Scientist: Which surface does this nanobody cover on its target, the SAV-6107-like HEPN domain-containing protein from Streptomyces?

Colleague: A mostly helical patch that includes the end of the chain. Every structure and outcome here is computed, not measured.

Scientist: The target sequence is: MAIDRLTEAHRCGRLYAALAALERLGEGAHHSLGRPGTRRQVSTEPRKHLTVHLWQAGRYLAAAARRGEGPAAAVVFRQLPDLLPLRRELPGEIRDPAERARFQEGVQEQEAAIGKALAEL

The starting nanobody, numbered sequentially rather than by an antibody scheme, is: QVQLVESGGGLVQAGGSLRLSCAASGSFLNALKMGWYRQAPGKQREVVATSTGGVFIYYADSVKGRFTISRDNDKNTVDLQMNNLKPEDTADYYCRALIRDASGTYTKYWGQGTQVTVSS

Folding the sequences together gives this model.
Amino acid sequence: MAIDRLTEAHRCGRLYAALAALERLGEGAHHSLGRPGTRRQVSTEPRKHLTVHLWQAGRYLAAAARRGEGPAAAVVFRQLPDLLPLRRELPGEIRDPAERARFQEGVQEQEAAIGKALAEL
Amino acid sequence: QVQLVESGGGLVQAGGSLRLSCAASGSFLNALKMGWYRQAPGKQREVVATSTGGVFIYYADSVKGRFTISRDNDKNTVDLQMNNLKPEDTADYYCRALIRDASGTYTKYWGQGTQVTVSS
Repeated sequence: MAIDRLTEAHRCGRLYAALAALERLGEGAHHSLGRPGTRRQVSTEPRKHLTVHLWQAGRYLAAAARRGEGPAAAVVFRQLPDLLPLRRELPGEIRDPAERARFQEGVQEQEAAIGKALAEL
Repeated sequence: QVQLVESGGGLVQAGGSLRLSCAASGSFLNALKMGWYRQAPGKQREVVATSTGGVFIYYADSVKGRFTISRDNDKNTVDLQMNNLKPEDTADYYCRALIRDASGTYTKYWGQGTQVTVSS
């Protein structure tokens, strides 16, 4: 019936990793999402700190293309539909240590998936 | 037009180290991806390590912790530092790059390969 909070946390971690990668490709040195402070904020309050980056994904893709990173950005961008929130909004809070661990697992799994997909380019 | 030139292969004892280097030369806008692949006798070519966009690094599980890829975007070079080599690492090692030419077209290039042999 209700979506499992551990599953939501893991999915948020995957979404964070994909958006951070896309932002890095589009914004280069001016990226913010992949920085440790921002990662911590997202891992506790994803609705507050991640939602804007989801809205900006198309702008990051376009910026990456202008920087000669288009093929890499397309790989990352194509993965986003499978990572979208299962509800209307991202979770407002990731509460306990088990949920936060699942978030970090999601980050690591998605980073590995992106790395492997980019290796196949 | 664009050439990948590899160096650094050879014969080494198990536990030893080698450093492979690959340079992209010719007329182009940028190298989006550079990396190392290998092919052992009787096996399919497999990815070893890649650097995409200068920041996204991938390693095959079999080499994690032992191999380190590094890239110099100014020189358009990619190096592979191989430590704690094992007989199973014996293969032809190939440099590969995805390069954007002056027209904006992306083309894949392969080096000619360099042999690495690890004796027991």

The first candidate is V55D+F56E, in CDR2. Val55 rests on the target's Arg24, and Phe56 on its Ala21, Arg24, Leu25 and Leu118. Any predicted binding penalty?

Colleague: Yes, a large one, and no reliable pose emerges. Acids might seem to suit Arg24, but the patch is mostly hydrophobic and probably resists burying charge.

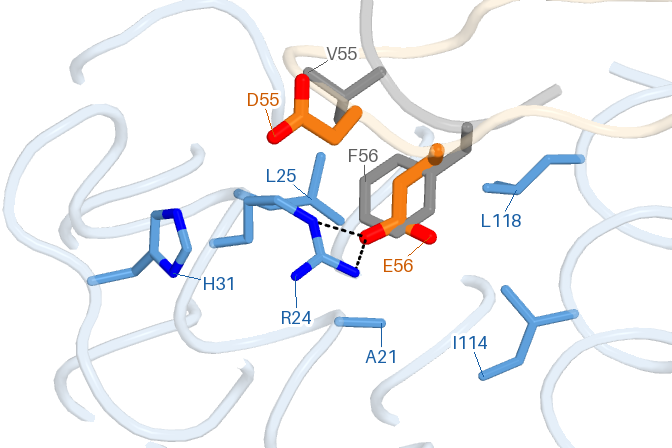
V55D+F56E near the target's Ala21, Arg24, Leu25 and Leu118, with old side chains gray, new ones orange and target residues blue. Here and below, any dashes link polar atoms that lie close in one sampled model; the text follows the consensus of the predictions, so the two can differ.

Scientist: In CDR1, Asn30 only grazes the target's Gly68. Does N30H undermine the modelled binding?

Colleague: No, it builds on it and becomes the current lead. His30 lies against Gly68 and hydrogen-bonds to the target's Glu69, so the ring seems to offer both surface and a well-placed donor.

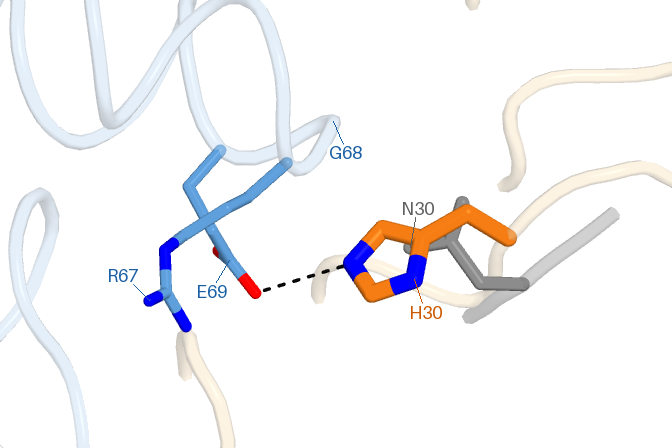
N30H beside the target's Arg67, Gly68 and Glu69.

Scientist: Gly53 in CDR2 brushes the target's Leu25 and Glu69. With G53L, is predicted binding stronger or weaker?

Colleague: Much weaker, with no dependable pose. Leucine may be too bulky for that gap, and it offers the acid no polar partner.

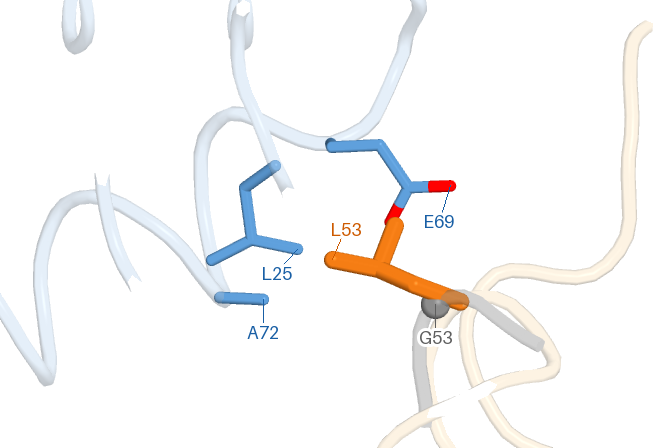
G53L laid onto the earlier design's pose, near the target's Leu25, Glu69 and Ala72.

Scientist: Tyr106 in CDR3 sits on the target's Pro71 and hydrogen-bonds to its Gly68 backbone. What consequence does Y106N have?

Colleague: Predicted binding becomes far weaker, and the placement is uncertain. Aromatic rings stack well on proline, and asparagine likely cannot replace that surface.

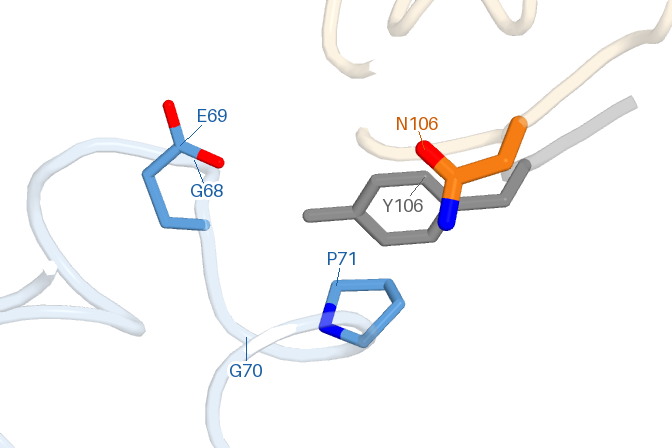
Y106N by the target's Gly68, Glu69 and Pro71.

Scientist: Gly53 still skims the target's Leu25 and Glu69, and Val55 leans on its Arg24. Any penalty from G53S+V55G?

Colleague: None; the prediction is a bonus, and this becomes the current lead. Ser53 hydrogen-bonds to Glu69, Gly55 makes no lasting contact, and Phe56 now also reaches the target's Ile114. A small donor may fit where leucine doesn't, while glycine may relax the loop, but neither swap can be credited alone.

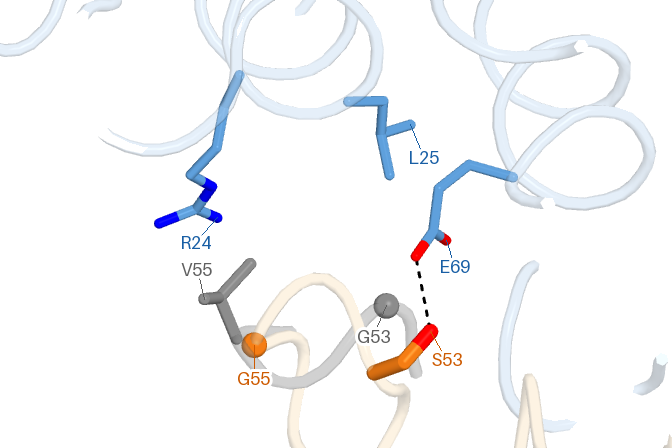
G53S+V55G near the target's Arg24, Leu25 and Glu69.

Scientist: On this lead, Tyr106 keeps its contacts with the target's Gly68 and Pro71. Does Y106N undermine the interface here?

Colleague: Yes, predicted binding is weaker. Asn106 hardly reaches Pro71 and loses the Gly68 bond, again suggesting that a short amide cannot cover this spot.

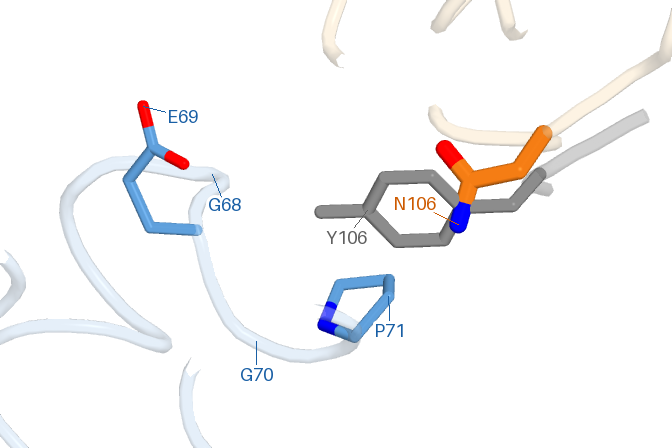
Y106N against the target's stretch from Gly68 to Pro71.

Scientist: Gly54 in CDR2 lightly touches the target's Arg24, Leu25 and Glu69. Stronger or weaker with G54A?

Colleague: Stronger in the prediction, so it is carried forward. The backbone of Ala54 hydrogen-bonds to Arg24. A methyl cannot make that bond itself, but it may steady the loop in a suitable shape.

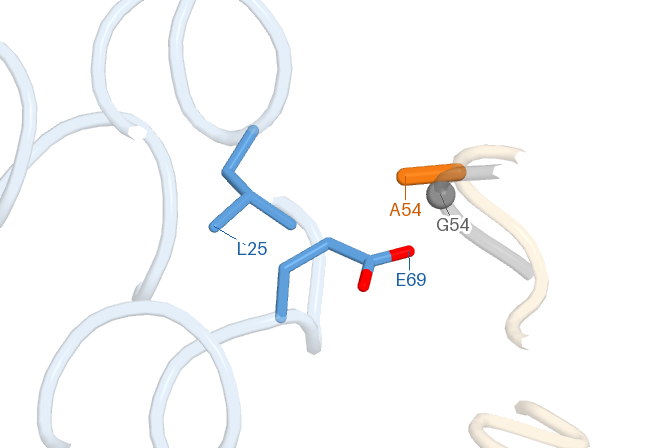
G54A beside the target's Leu25 and Glu69.

Scientist: Lys108 in CDR3 just grazes Leu121, the target's last residue. What does K108M do to binding?

Colleague: Predicted binding is about unchanged, and the current lead stays. Met108 is equally peripheral. The nanobody's Lys33 stops packing against Leu121 and its Arg96 loses a bond to that residue's backbone, apparently at little cost.

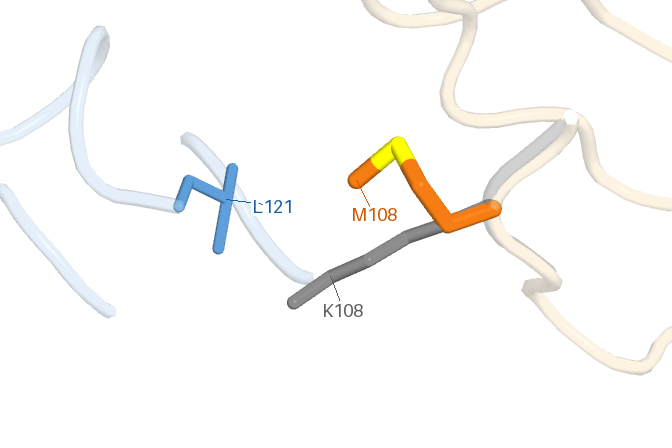
K108M near the target's Leu121.

Scientist: Ser53 bonds to the target's Glu69, while Phe56 covers its Ala21, Arg24, Leu25, Ile114 and Leu118. Any penalty from S53T+F56W?

Colleague: Yes, a predicted penalty. Thr53 loses the hydrogen bond and Trp56 reaches no new partners, although Tyr106 gains packing on the target's Gly68. Threonine's methyl may misdirect its hydroxyl, or tryptophan may crowd the patch; either could be responsible.

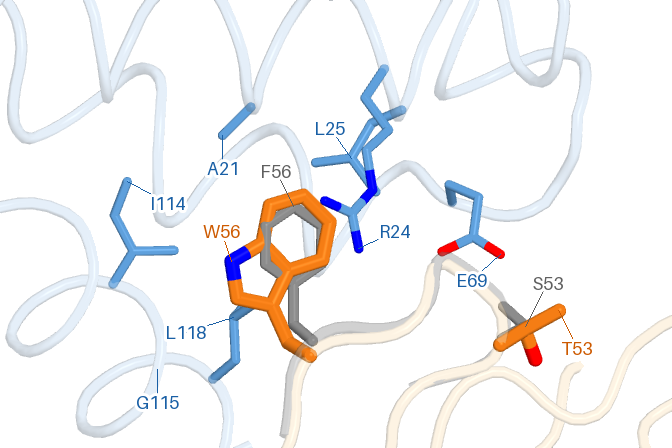
S53T+F56W among the target's Ala21, Arg24, Leu25, Glu69, Ile114 and Leu118.

Scientist: F56Y adds just a hydroxyl to the ring on that same patch. Does it undermine the current lead?

Colleague: Yes, modelled binding weakens. Tyr56 touches the same target residues, so the contacts don't explain it. Perhaps the hydroxyl is partly buried without a partner.

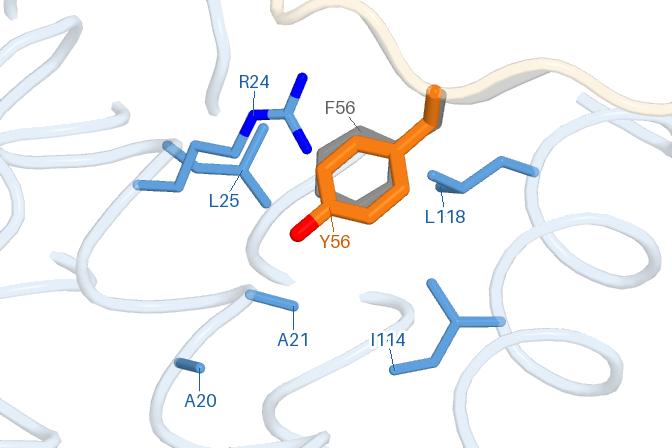
F56Y near the target's Ala21, Arg24, Leu25, Ile114 and Leu118.

Scientist: His30 engages the target's Gly68 and Glu69, and Phe56 fills the patch around its Leu25 and Leu118. Stronger or weaker with H30W+F56E?

Colleague: Far weaker by prediction, without a trustworthy pose. Both candidates carrying Glu56 fare this way, which suggests charge is unwelcome there. Each includes another swap, though, so Trp30 may contribute.

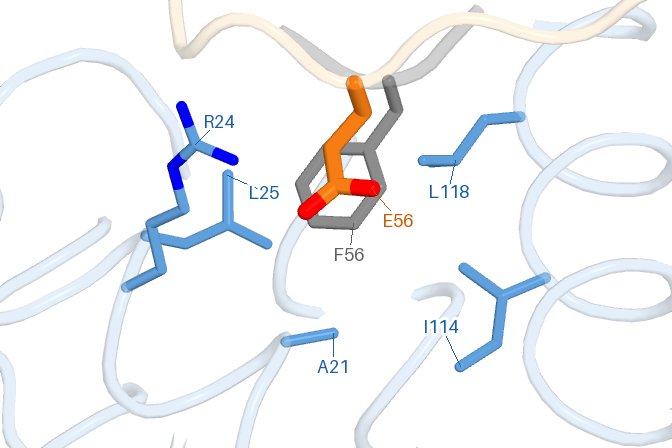
F56E by the target's Ala21, Arg24, Leu25, Ile114 and Leu118.

Scientist: Leu32 in CDR1 nestles against the target's Glu69 and Pro71. What follows from L32H?

Colleague: Predicted binding becomes much weaker. His32 keeps that packing and adds hydrogen bonds to Glu69 and the Gly68 backbone, while the nanobody's Leu98 reaches Pro71. But His30 loses its Glu69 bond, Lys33 its bond to the target's Leu118, and Phe56 its contact with the target's Ile114. The new bonds seem to come at the expense of the overall fit.

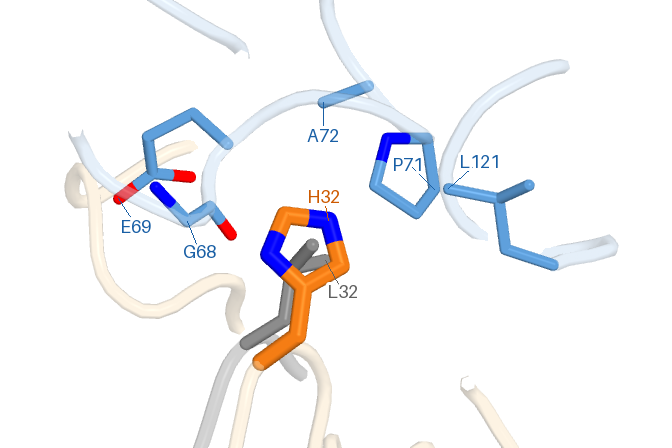
L32H among the target's Gly68, Glu69, Pro71 and Ala72.

Scientist: Next door, Lys33 hydrogen-bonds to the backbone of the target's Leu118, Ala119 and Leu121, and packs against the last two. Any penalty from K33Y?

Colleague: Yes, the model predicts one. Tyr33 keeps only the bond and packing with Ala119. Lysine's flexible, positive tip probably suits the carbonyls exposed at a helix end better than a single hydroxyl does.

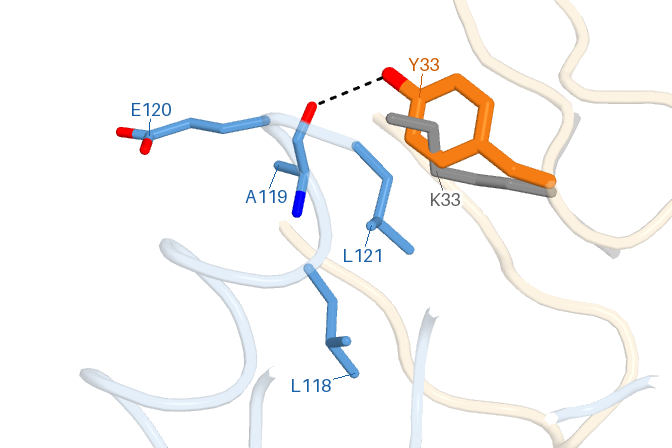
K33Y at the target's Leu118, Ala119, Glu120 and Leu121.

Scientist: Take K33Y+Y58F, changing that same lysine along with Tyr58 in CDR2, which lies on the target's Gly115, Lys116 and Ala119. Does the pair undermine binding?

Colleague: Yes, severely in the prediction. Tyr33 packs on Ala119 and the target's Leu121 but bonds only to Ala119, Phe58 keeps the same partners, and His30 loses its bond to the target's Glu69. The drop exceeds that of K33Y alone, hinting that Tyr58's hydroxyl matters, though its contacts don't show why.

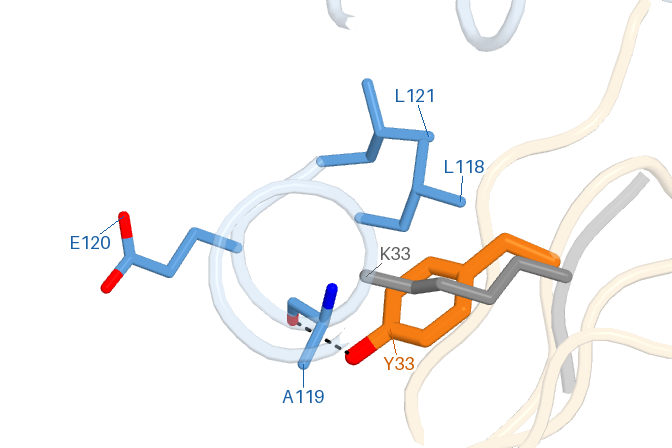
K33Y near the target's chain end, Leu118 to Leu121.

Scientist: Tyr106 stacks on the target's Pro71 and bonds to its Gly68, while Lys108 brushes its Leu121. Stronger or weaker with Y106F+K108H?

Colleague: Stronger as modelled, making this the current lead. Phe106 gives up the Gly68 bond but stays on Pro71, and His108 hydrogen-bonds to the Leu121 backbone. As with K108M, Arg96's bond and Lys33's packing there disappear. Given the Y106N results, the ring at 106 seems to matter more than the hydroxyl, though the gain belongs to the pair.

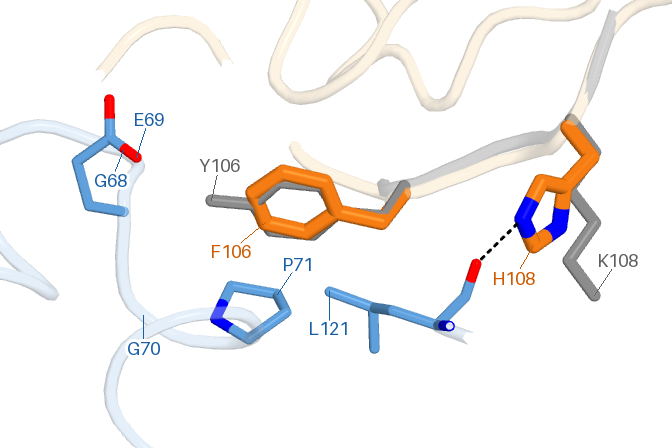
Y106F+K108H near the target's Gly68, Pro71 and Leu121.

Scientist: Which design is best overall?

Colleague: That one, carrying N30H+G53S+G54A+V55G+Y106F+K108H. It has a confidently modelled interface and is predicted to bind far better than the start.

Its sequence is: QVQLVESGGGLVQAGGSLRLSCAASGSFLHALKMGWYRQAPGKQREVVATSTSAGFIYYADSVKGRFTISRDNDKNTVDLQMNNLKPEDTADYYCRALIRDASGTFTHYWGQGTQVTVSS

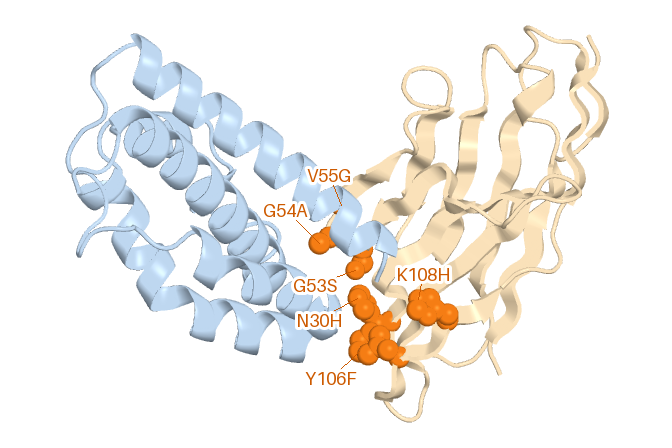
The whole final complex, with the target pale blue, the nanobody pale orange and side chains that differ from the start as orange spheres.

Scientist: So what does this target want from a binder?

Colleague: The predictions favor hydrophobic cover edged with well-placed hydrogen bonds. The nanobody's Phe56 fills the patch around the target's Leu25 and Leu118, Tyr58 lies along the helix by Ala119, and Leu32 and an aromatic ring at 106 cover Pro71. His30 and a small Ser53 bond to the target's Glu69, and Ala54's backbone meets its Arg24. The nanobody's Lys33 and His108 hold the backbone at the target's chain end.

They disfavor bulk at 53, an acid or a larger ring at 56, a short polar residue at 106 and tyrosine at 33, though some of that evidence comes from paired swaps. They also disfavor histidine at 32, where new hydrogen bonds appear to displace those the neighbors already make.